Editing a nanobody against ribosome-binding factor A

The target is ribosome-binding factor A from Candidatus Coatesbacteria.

Target sequence: MTEEDALRIRKIESLIQDEVSMILETKISDEKIGMVTITRVKMTKDLKFANVYFTALGSEEERESSLKALTRASSRIQRFLGDNIRLKYTPVLRFFRDKGAESGFRVINILNDLRRKGRL

Starting nanobody, numbered sequentially like the target: EVQLQESGGGLVQAGGSLRLSCAASGSISSYYLMGWYRQAPGKQREVVAVILRSGSTEYVDSVKGRFTISRDNAKNTVYLQMNSLKPEDTAVYYCNVIRRLRGLEVEWGKGTLVTVSS

Co-folded model of the target and the binder:
Amino acid sequence: MTEEDALRIRKIESLIQDEVSMILETKISDEKIGMVTITRVKMTKDLKFANVYFTALGSEEERESSLKALTRASSRIQRFLGDNIRLKYTPVLRFFRDKGAESGFRVINILNDLRRKGRL
Amino acid sequence: EVQLQESGGGLVQAGGSLRLSCAASGSISSYYLMGWYRQAPGKQREVVAVILRSGSTEYVDSVKGRFTISRDNAKNTVYLQMNSLKPEDTAVYYCNVIRRLRGLEVEWGKGTLVTVSS
Repeated sequence: MTEEDALRIRKIESLIQDEVSMILETKISDEKIGMVTITRVKMTKDLKFANVYFTALGSEEERESSLKALTRASSRIQRFLGDNIRLKYTPVLRFFRDKGAESGFRVINILNDLRRKGRL
Repeated sequence: EVQLQESGGGLVQAGGSLRLSCAASGSISSYYLMGWYRQAPGKQREVVAVILRSGSTEYVDSVKGRFTISRDNAKNTVYLQMNSLKPEDTAVYYCNVIRRLRGLEVEWGKGTLVTVSS
């Protein structure tokens, strides 16, 4: 794997993170998702799968409900993603809780970020 | 869609207290996040305090220990108790509620002015 290939993969991961975040904020209607923040994306080397990590607002039970709801919506999110990106194949999305990021989660930081982006 | 109306603003001297209310026109039980924001003259609107459906709260550092957010779902009302007020707390205060319906849906109140004189 060349340095150029690794850079391209990281750019794709960043693009998917931004696009999935926008789709969740504007297109997806499942209330059980709640408020989630996409923290990182890790692509498989063949670019067929994107592992999408997130944090969710709420209790342990509410965070698991967010995971189930995102998983249920994954094909629909993938379809919106395919409309917005210019990859040869739109990756299959797999959602995971980012357990490491959950301890540092502050709702106010998320709200301030949404406010600055004009989404709140 | 609920409509929100803030009340309780006014003129108060530094060190004083005010309690803001945000009354909703209908049930707020479906909203998982409620909050108070403020906008001082010439500044951007900023979050002050939030309360989750679970009851968990968060505050911006500048108001911790002085402000308390709470809610009463039976009255469809969110409160902000503001103690030890300072002139830098002068702003128009807005409440909102957030849920997911078709994406994130936010309902805002119209605002209530708080002026803290020295």

All structures here are computed, and every effect on binding is a prediction drawn from them rather than a measurement.

Mutant 1. E58M, binder against the target: a predicted improvement on the starting design. In CDR2, Glu58 had formed a salt bridge with target Arg106 and hydrogen bonds to the backbone of Val107 and Ile108. Methionine kept only the packing against Val107, while binder Tyr32 and Arg100 gained hydrogen bonds to the target's backbone. A nonpolar side chain may suit this greasy helix better than a charge that must shed water. The edit was kept.

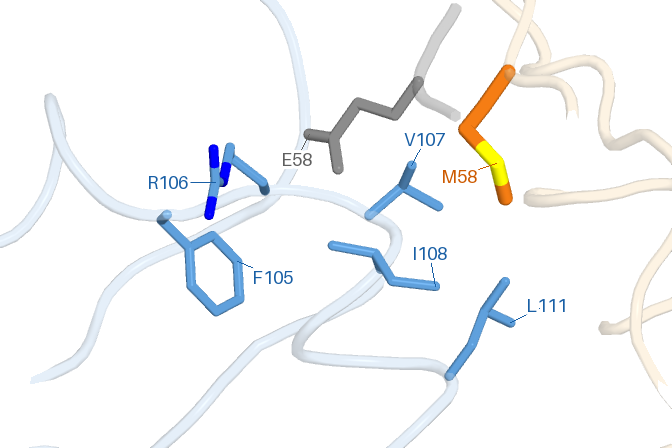
E58M near target Arg106, Val107 and Ile108, with the old side chain gray, the new one orange and target residues blue. Throughout, dashed lines are the polar contacts of just the one model drawn; the text counts only contacts that most of the models share.

Mutant 2. Predicted binding strength for the L52M/R100W/R102Y variant was far lower than for the best design so far. In CDR2, Leu52 had lain against target Leu57 and Val107. In CDR3, Arg100 had hydrogen-bonded to the backbone of target Leu24, Ile28 and Gly34, and the backbone of Arg102 had paired with Ile28. The mutant could not be placed reliably, and no single edit could be blamed.

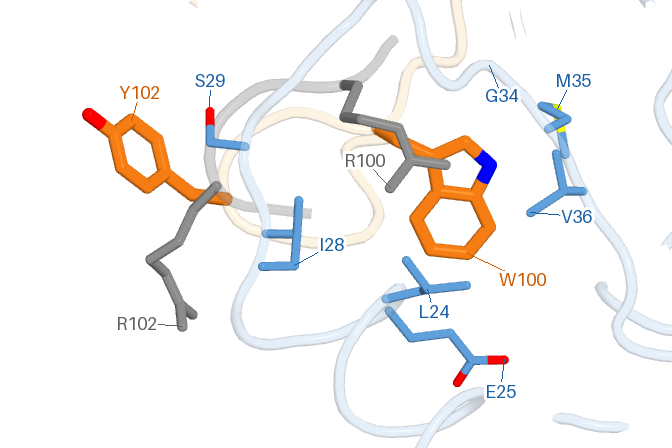
R100W/R102Y near target Leu24, Ile28 and Gly34.

Mutant 3. Status of L101Y: predicted affinity diminished versus the best design so far. Leu101 in CDR3 had only grazed target Ser29, and tyrosine found no lasting partner. The binder gained contacts elsewhere, so the contacts did not explain the decline.

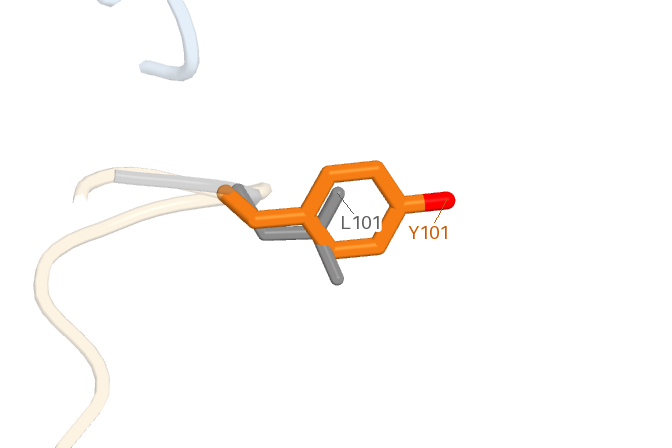
L101Y, with no target residue near enough to be drawn.

Mutant 4. With R53L in place, modelled binding was stronger than for the best design so far. Arg53 in CDR2 had formed a salt bridge with target Glu62. The binder shifted, leucine settled against target Glu31 and Lys32, and framework residues Tyr37 and Arg45 reached target Leu111. Charged side chains have nonpolar stems that leucine can cover, although the gain may have come from the new pose as a whole. R53L was carried forward with E58M.

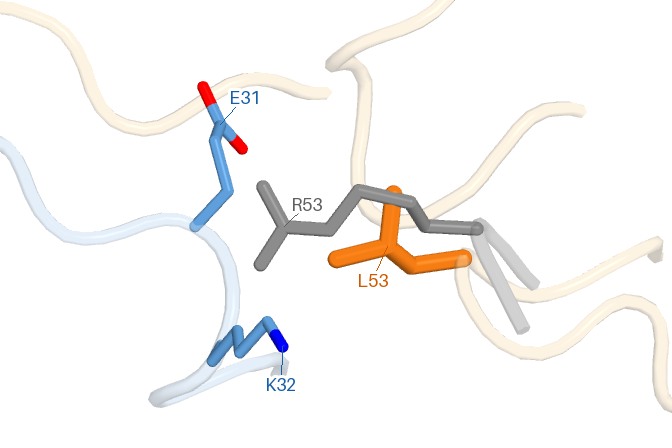
R53L beside target Glu31 and Lys32, with the old binder laid onto the new pose.

Mutant 5. Introducing S30N into the binder left its predicted affinity about unchanged. Serine and asparagine at this CDR1 position both just brushed target Glu31, as might be expected of small polar residues at the rim of an interface. The edit was not adopted.

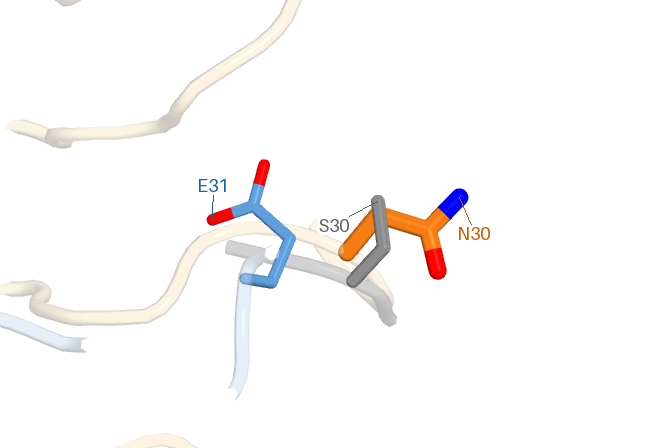
S30N beside target Glu31.

Mutant 6. On this prediction, Y32L would make binding much weaker than for the best design so far. Tyr32 in CDR1 had rested on target Glu31, Gly34 and Met35, with a hydrogen bond from its backbone to Glu31. Leucine kept Gly34 and Met35 but lost Glu31, and binder Arg45 left target Leu111. A broad, flat ring probably covers this loop better than a branched side chain.

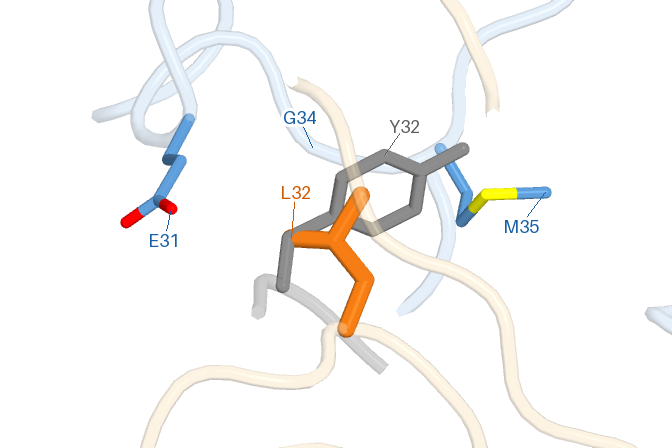
Y32L near target Glu31, Gly34 and Met35.

Mutant 7. L52R, binder against the target: a large predicted regression from the best design so far. Leu52 in CDR2 had been packed against target Glu62. Arginine might have paired with that acid, but no dependable pose emerged. Perhaps a long, charged side chain fitted poorly so close to target Leu57.

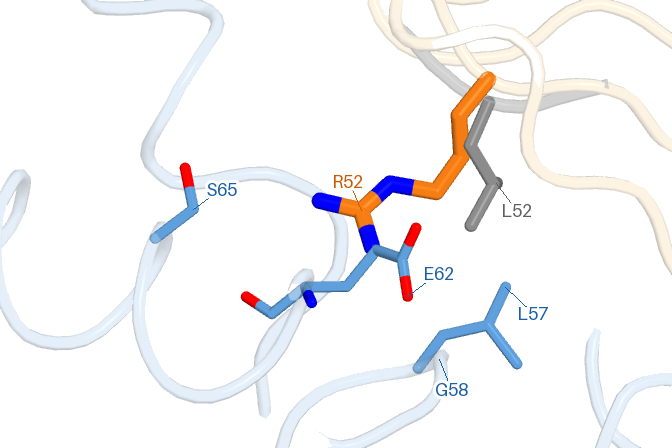
L52R near target Leu57 and Glu62, with the variant laid onto the earlier design's pose.

Mutant 8. Computed binding strength for the R99K variant was far lower than for the best design so far. Arg99 in CDR3 had made only glancing contact with target Glu31, yet with lysine the binder's position became uncertain despite the conserved charge. The contacts did not account for this, though arginine may help to shape the loop.

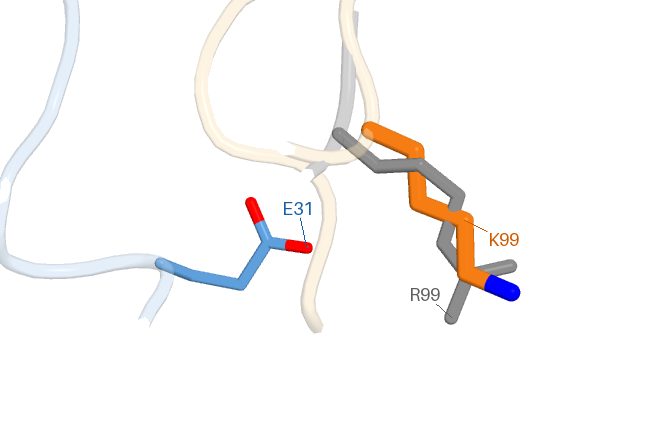
R99K near target Glu31, with the variant laid onto the earlier design's pose.

Mutant 9. Status of Y32F/V50I/G103Y: predicted affinity reduced versus the best design so far. Phe32 kept the tyrosine's packing on target Glu31, Gly34 and Met35, without the backbone hydrogen bond. In CDR2, Ile50 held target Val107 but exchanged Ile110 for Leu57. In CDR3, Gly103 had paired with the backbone of target Ile28, whereas tyrosine leaned on Arg119. Losing a flexible glycine may have mattered, but the edits were not tested separately.

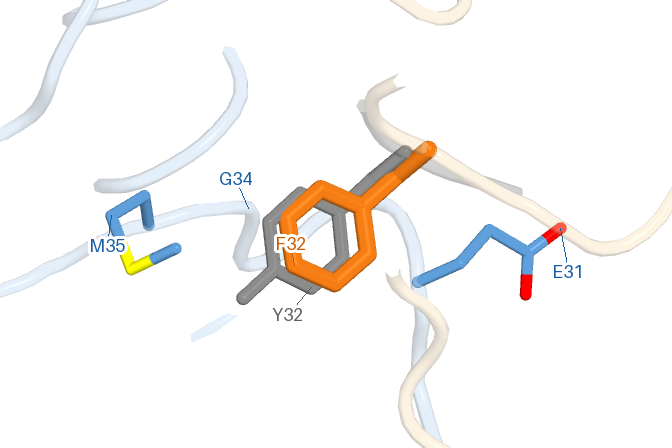
Y32F near target Glu31, Gly34 and Met35.

Mutant 10. With Y32S/L52D/L53R in place, modelled binding was much weaker than for the best design so far. Ser32 and Asp52 scarcely reached the target, giving up the packing on its Glu31 loop and Glu62, respectively. Arg53 restored the salt bridge with target Glu62, but the pose moved and binder Tyr37 and Arg45 lost target Leu111. Together, these polar replacements probably removed more useful packing than the ion pair could repay.

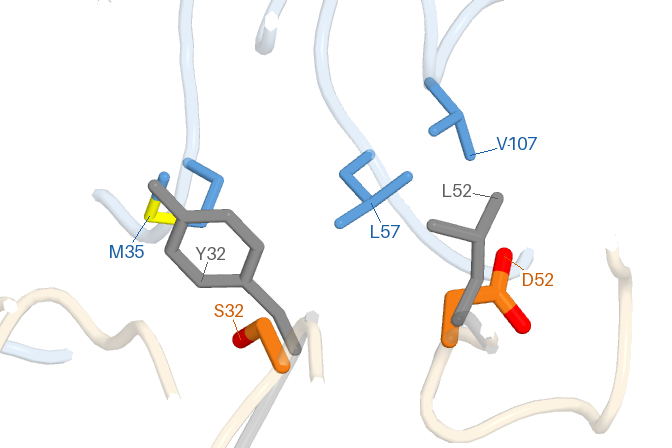
Y32S/L52D near target Met35, Leu57 and Val107, with the old binder laid onto the new pose.

Mutant 11. Introducing S30N/L101H/L104H increased predicted affinity over the best design so far. Asn30 still only brushed target Glu31. In CDR3, His101 made a hydrogen bond through its backbone to Glu31, which leucine had merely grazed, while binder Tyr32 lost its own. His104 preserved the leucine's backbone bonds to target Glu25 and Arg119, gave up packing on Lys117 and added a hydrogen bond to Glu25. Histidine can both pack and donate hydrogen bonds, which plausibly suits these acidic neighbors. S30N alone had been neutral, pointing to the histidines, though neither was isolated. All three edits were kept.

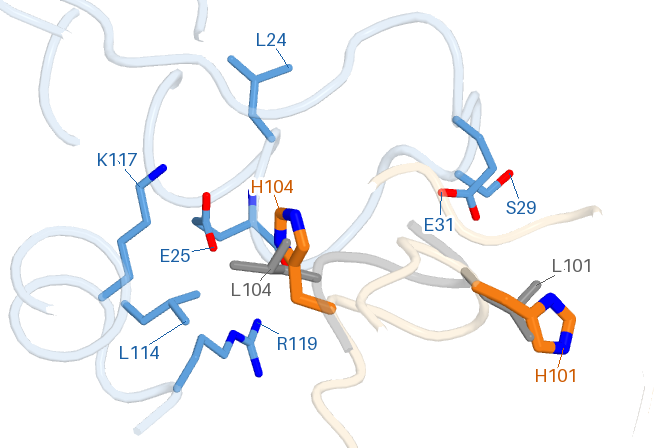
L101H/L104H near target Glu25, Glu31 and Arg119.

Mutant 12. On this prediction, N30R/R100S/H104L would make binding far weaker than for the best design so far. No trustworthy pose was found. Asn30 had been peripheral, but Arg100 had bonded to the backbone of target Leu24 and Gly34, and His104 to target Glu25. Since earlier designs had tolerated Leu104, the other edits were likelier causes.

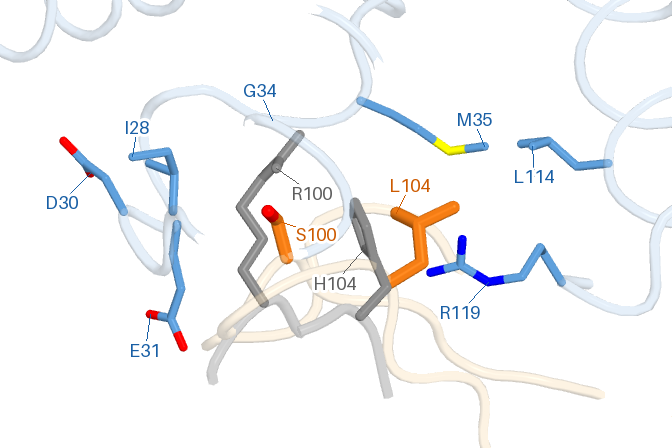
R100S/H104L near target Glu31, Gly34 and Arg119.

Mutant 13. N30Y, binder against the target: a steep predicted regression from the best design so far. Like asparagine, tyrosine hardly met target Glu31. Elsewhere, binder Leu33 lost target Met35, Arg45 lost Leu111, and His101 lost its hydrogen bond to Glu31. The bulky ring may have disturbed CDR1 and its neighbors without adding contact of its own.

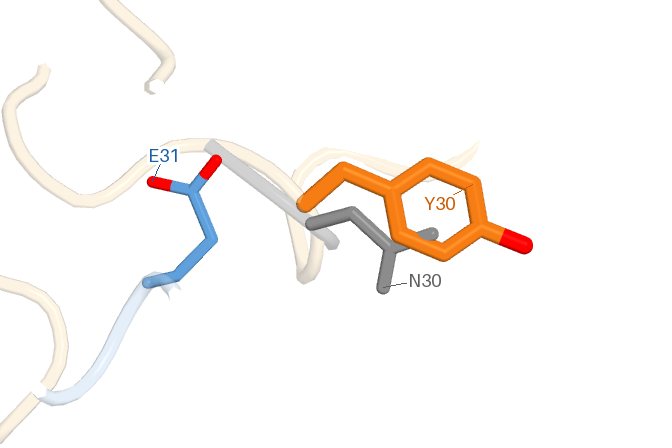
N30Y beside target Glu31.

Mutant 14. Predicted binding strength for the L33V variant was far lower than for the best design so far. Leu33 in CDR1 had packed against target Met35, while valine made only faint contact with Leu57. The shorter side chain was probably unable to fill this hydrophobic space.

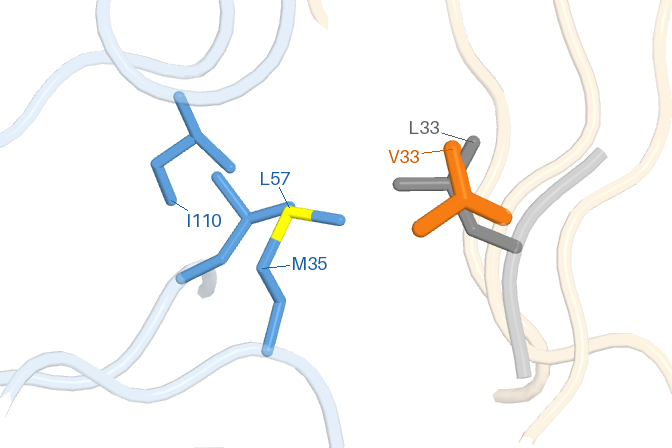
L33V near target Met35, Leu57 and Ile110.

Mutant 15. Status of R100G: predicted affinity sharply diminished versus the best design so far, with no reliable pose. Arg100 had stretched along target Ser29, Glu31 and Ile33 and hydrogen-bonded to the backbone of Leu24 and Gly34. Glycine has no side chain for either job and can loosen a loop. This lone edit supported the idea that the arginine anchors CDR3.

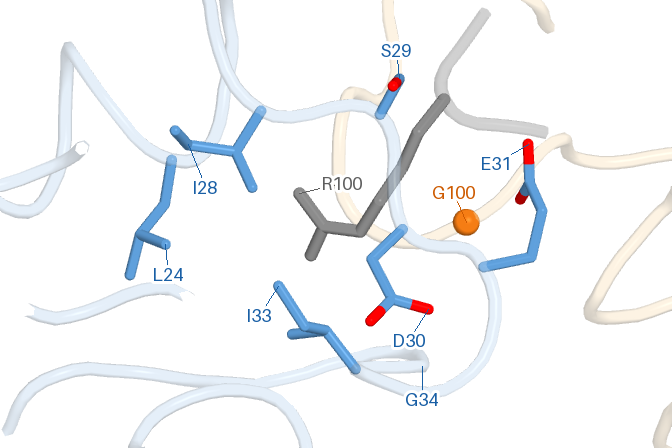
R100G near target Leu24, Ile33 and Gly34, with the variant laid onto the earlier design's pose.

Mutant 16. With L33F in place, computed binding was much weaker than for the best design so far. Phenylalanine packed on target Leu57 and Ile110 instead of Met35, and binder Arg45 and Ile98 lost target Leu111 and Leu114. With both a smaller and a larger residue faring badly, the site appeared to depend on leucine's size and shape.

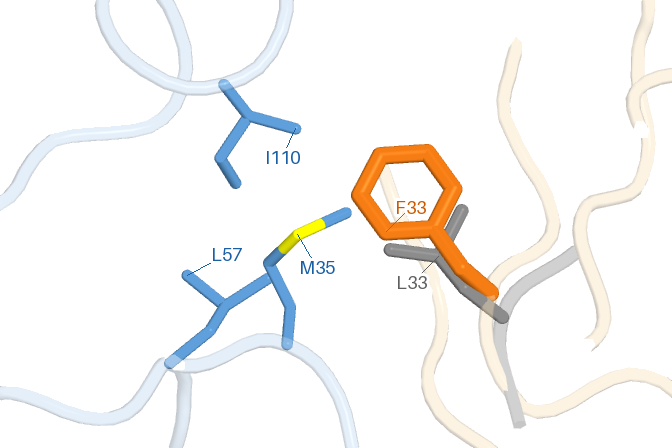
L33F near target Met35, Leu57 and Ile110.

Mutant 17. Introducing V50I/R100L/G103S greatly decreased predicted affinity relative to the best design so far and left the pose unresolved. Val50 had rested on target Val107 and Ile110, and Gly103 had skimmed Glu25 and Thr26. Leucine cannot reproduce the side-chain hydrogen bonds of Arg100, a likely cause given R100G, though the other edits may have contributed.

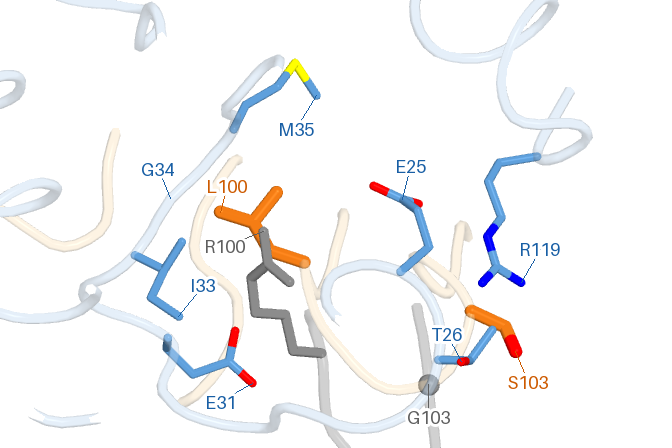
R100L/G103S near target Glu25, Ile33 and Gly34, with the variant laid onto the earlier design's pose.

The best design overall was mutant 11, carrying S30N/R53L/E58M/L101H/L104H. It had a confidently modelled interface and was predicted to bind far better than the starting nanobody.

Final sequence: EVQLQESGGGLVQAGGSLRLSCAASGSISNYYLMGWYRQAPGKQREVVAVILLSGSTMYVDSVKGRFTISRDNAKNTVYLQMNSLKPEDTAVYYCNVIRRHRGHEVEWGKGTLVTVSS

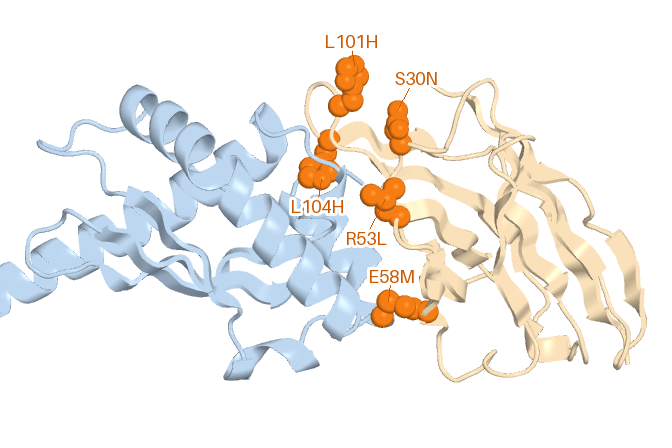
The final complex, with the target pale blue, the binder pale orange and side chains that differ from the start shown as orange spheres.

Along the target's stretch from Leu24 to Met35, the predictions favor a binder with arginine at 100 to bond to the backbone, an aromatic ring at 32, and leucines at 33 and 53. Histidines at 101 and 104, near target Glu31 and Glu25, were favored together. On the target's hydrophobic helix from Val107 to Leu114, the preferred design offered nonpolar Val47, Val50, Met58 and Ile98, with framework Tyr37, Arg45 and Trp108 covering target Leu111. Binder Leu52 packed against target Glu62, while Ser54 and Ser56 hydrogen-bonded to it.

The predictions argue against replacing binder Arg99 or Arg100, resizing Leu33, putting a charge at 52, or placing tyrosine at 30 or 101. At 53 and 58, they favor nonpolar packing even at the cost of a salt bridge.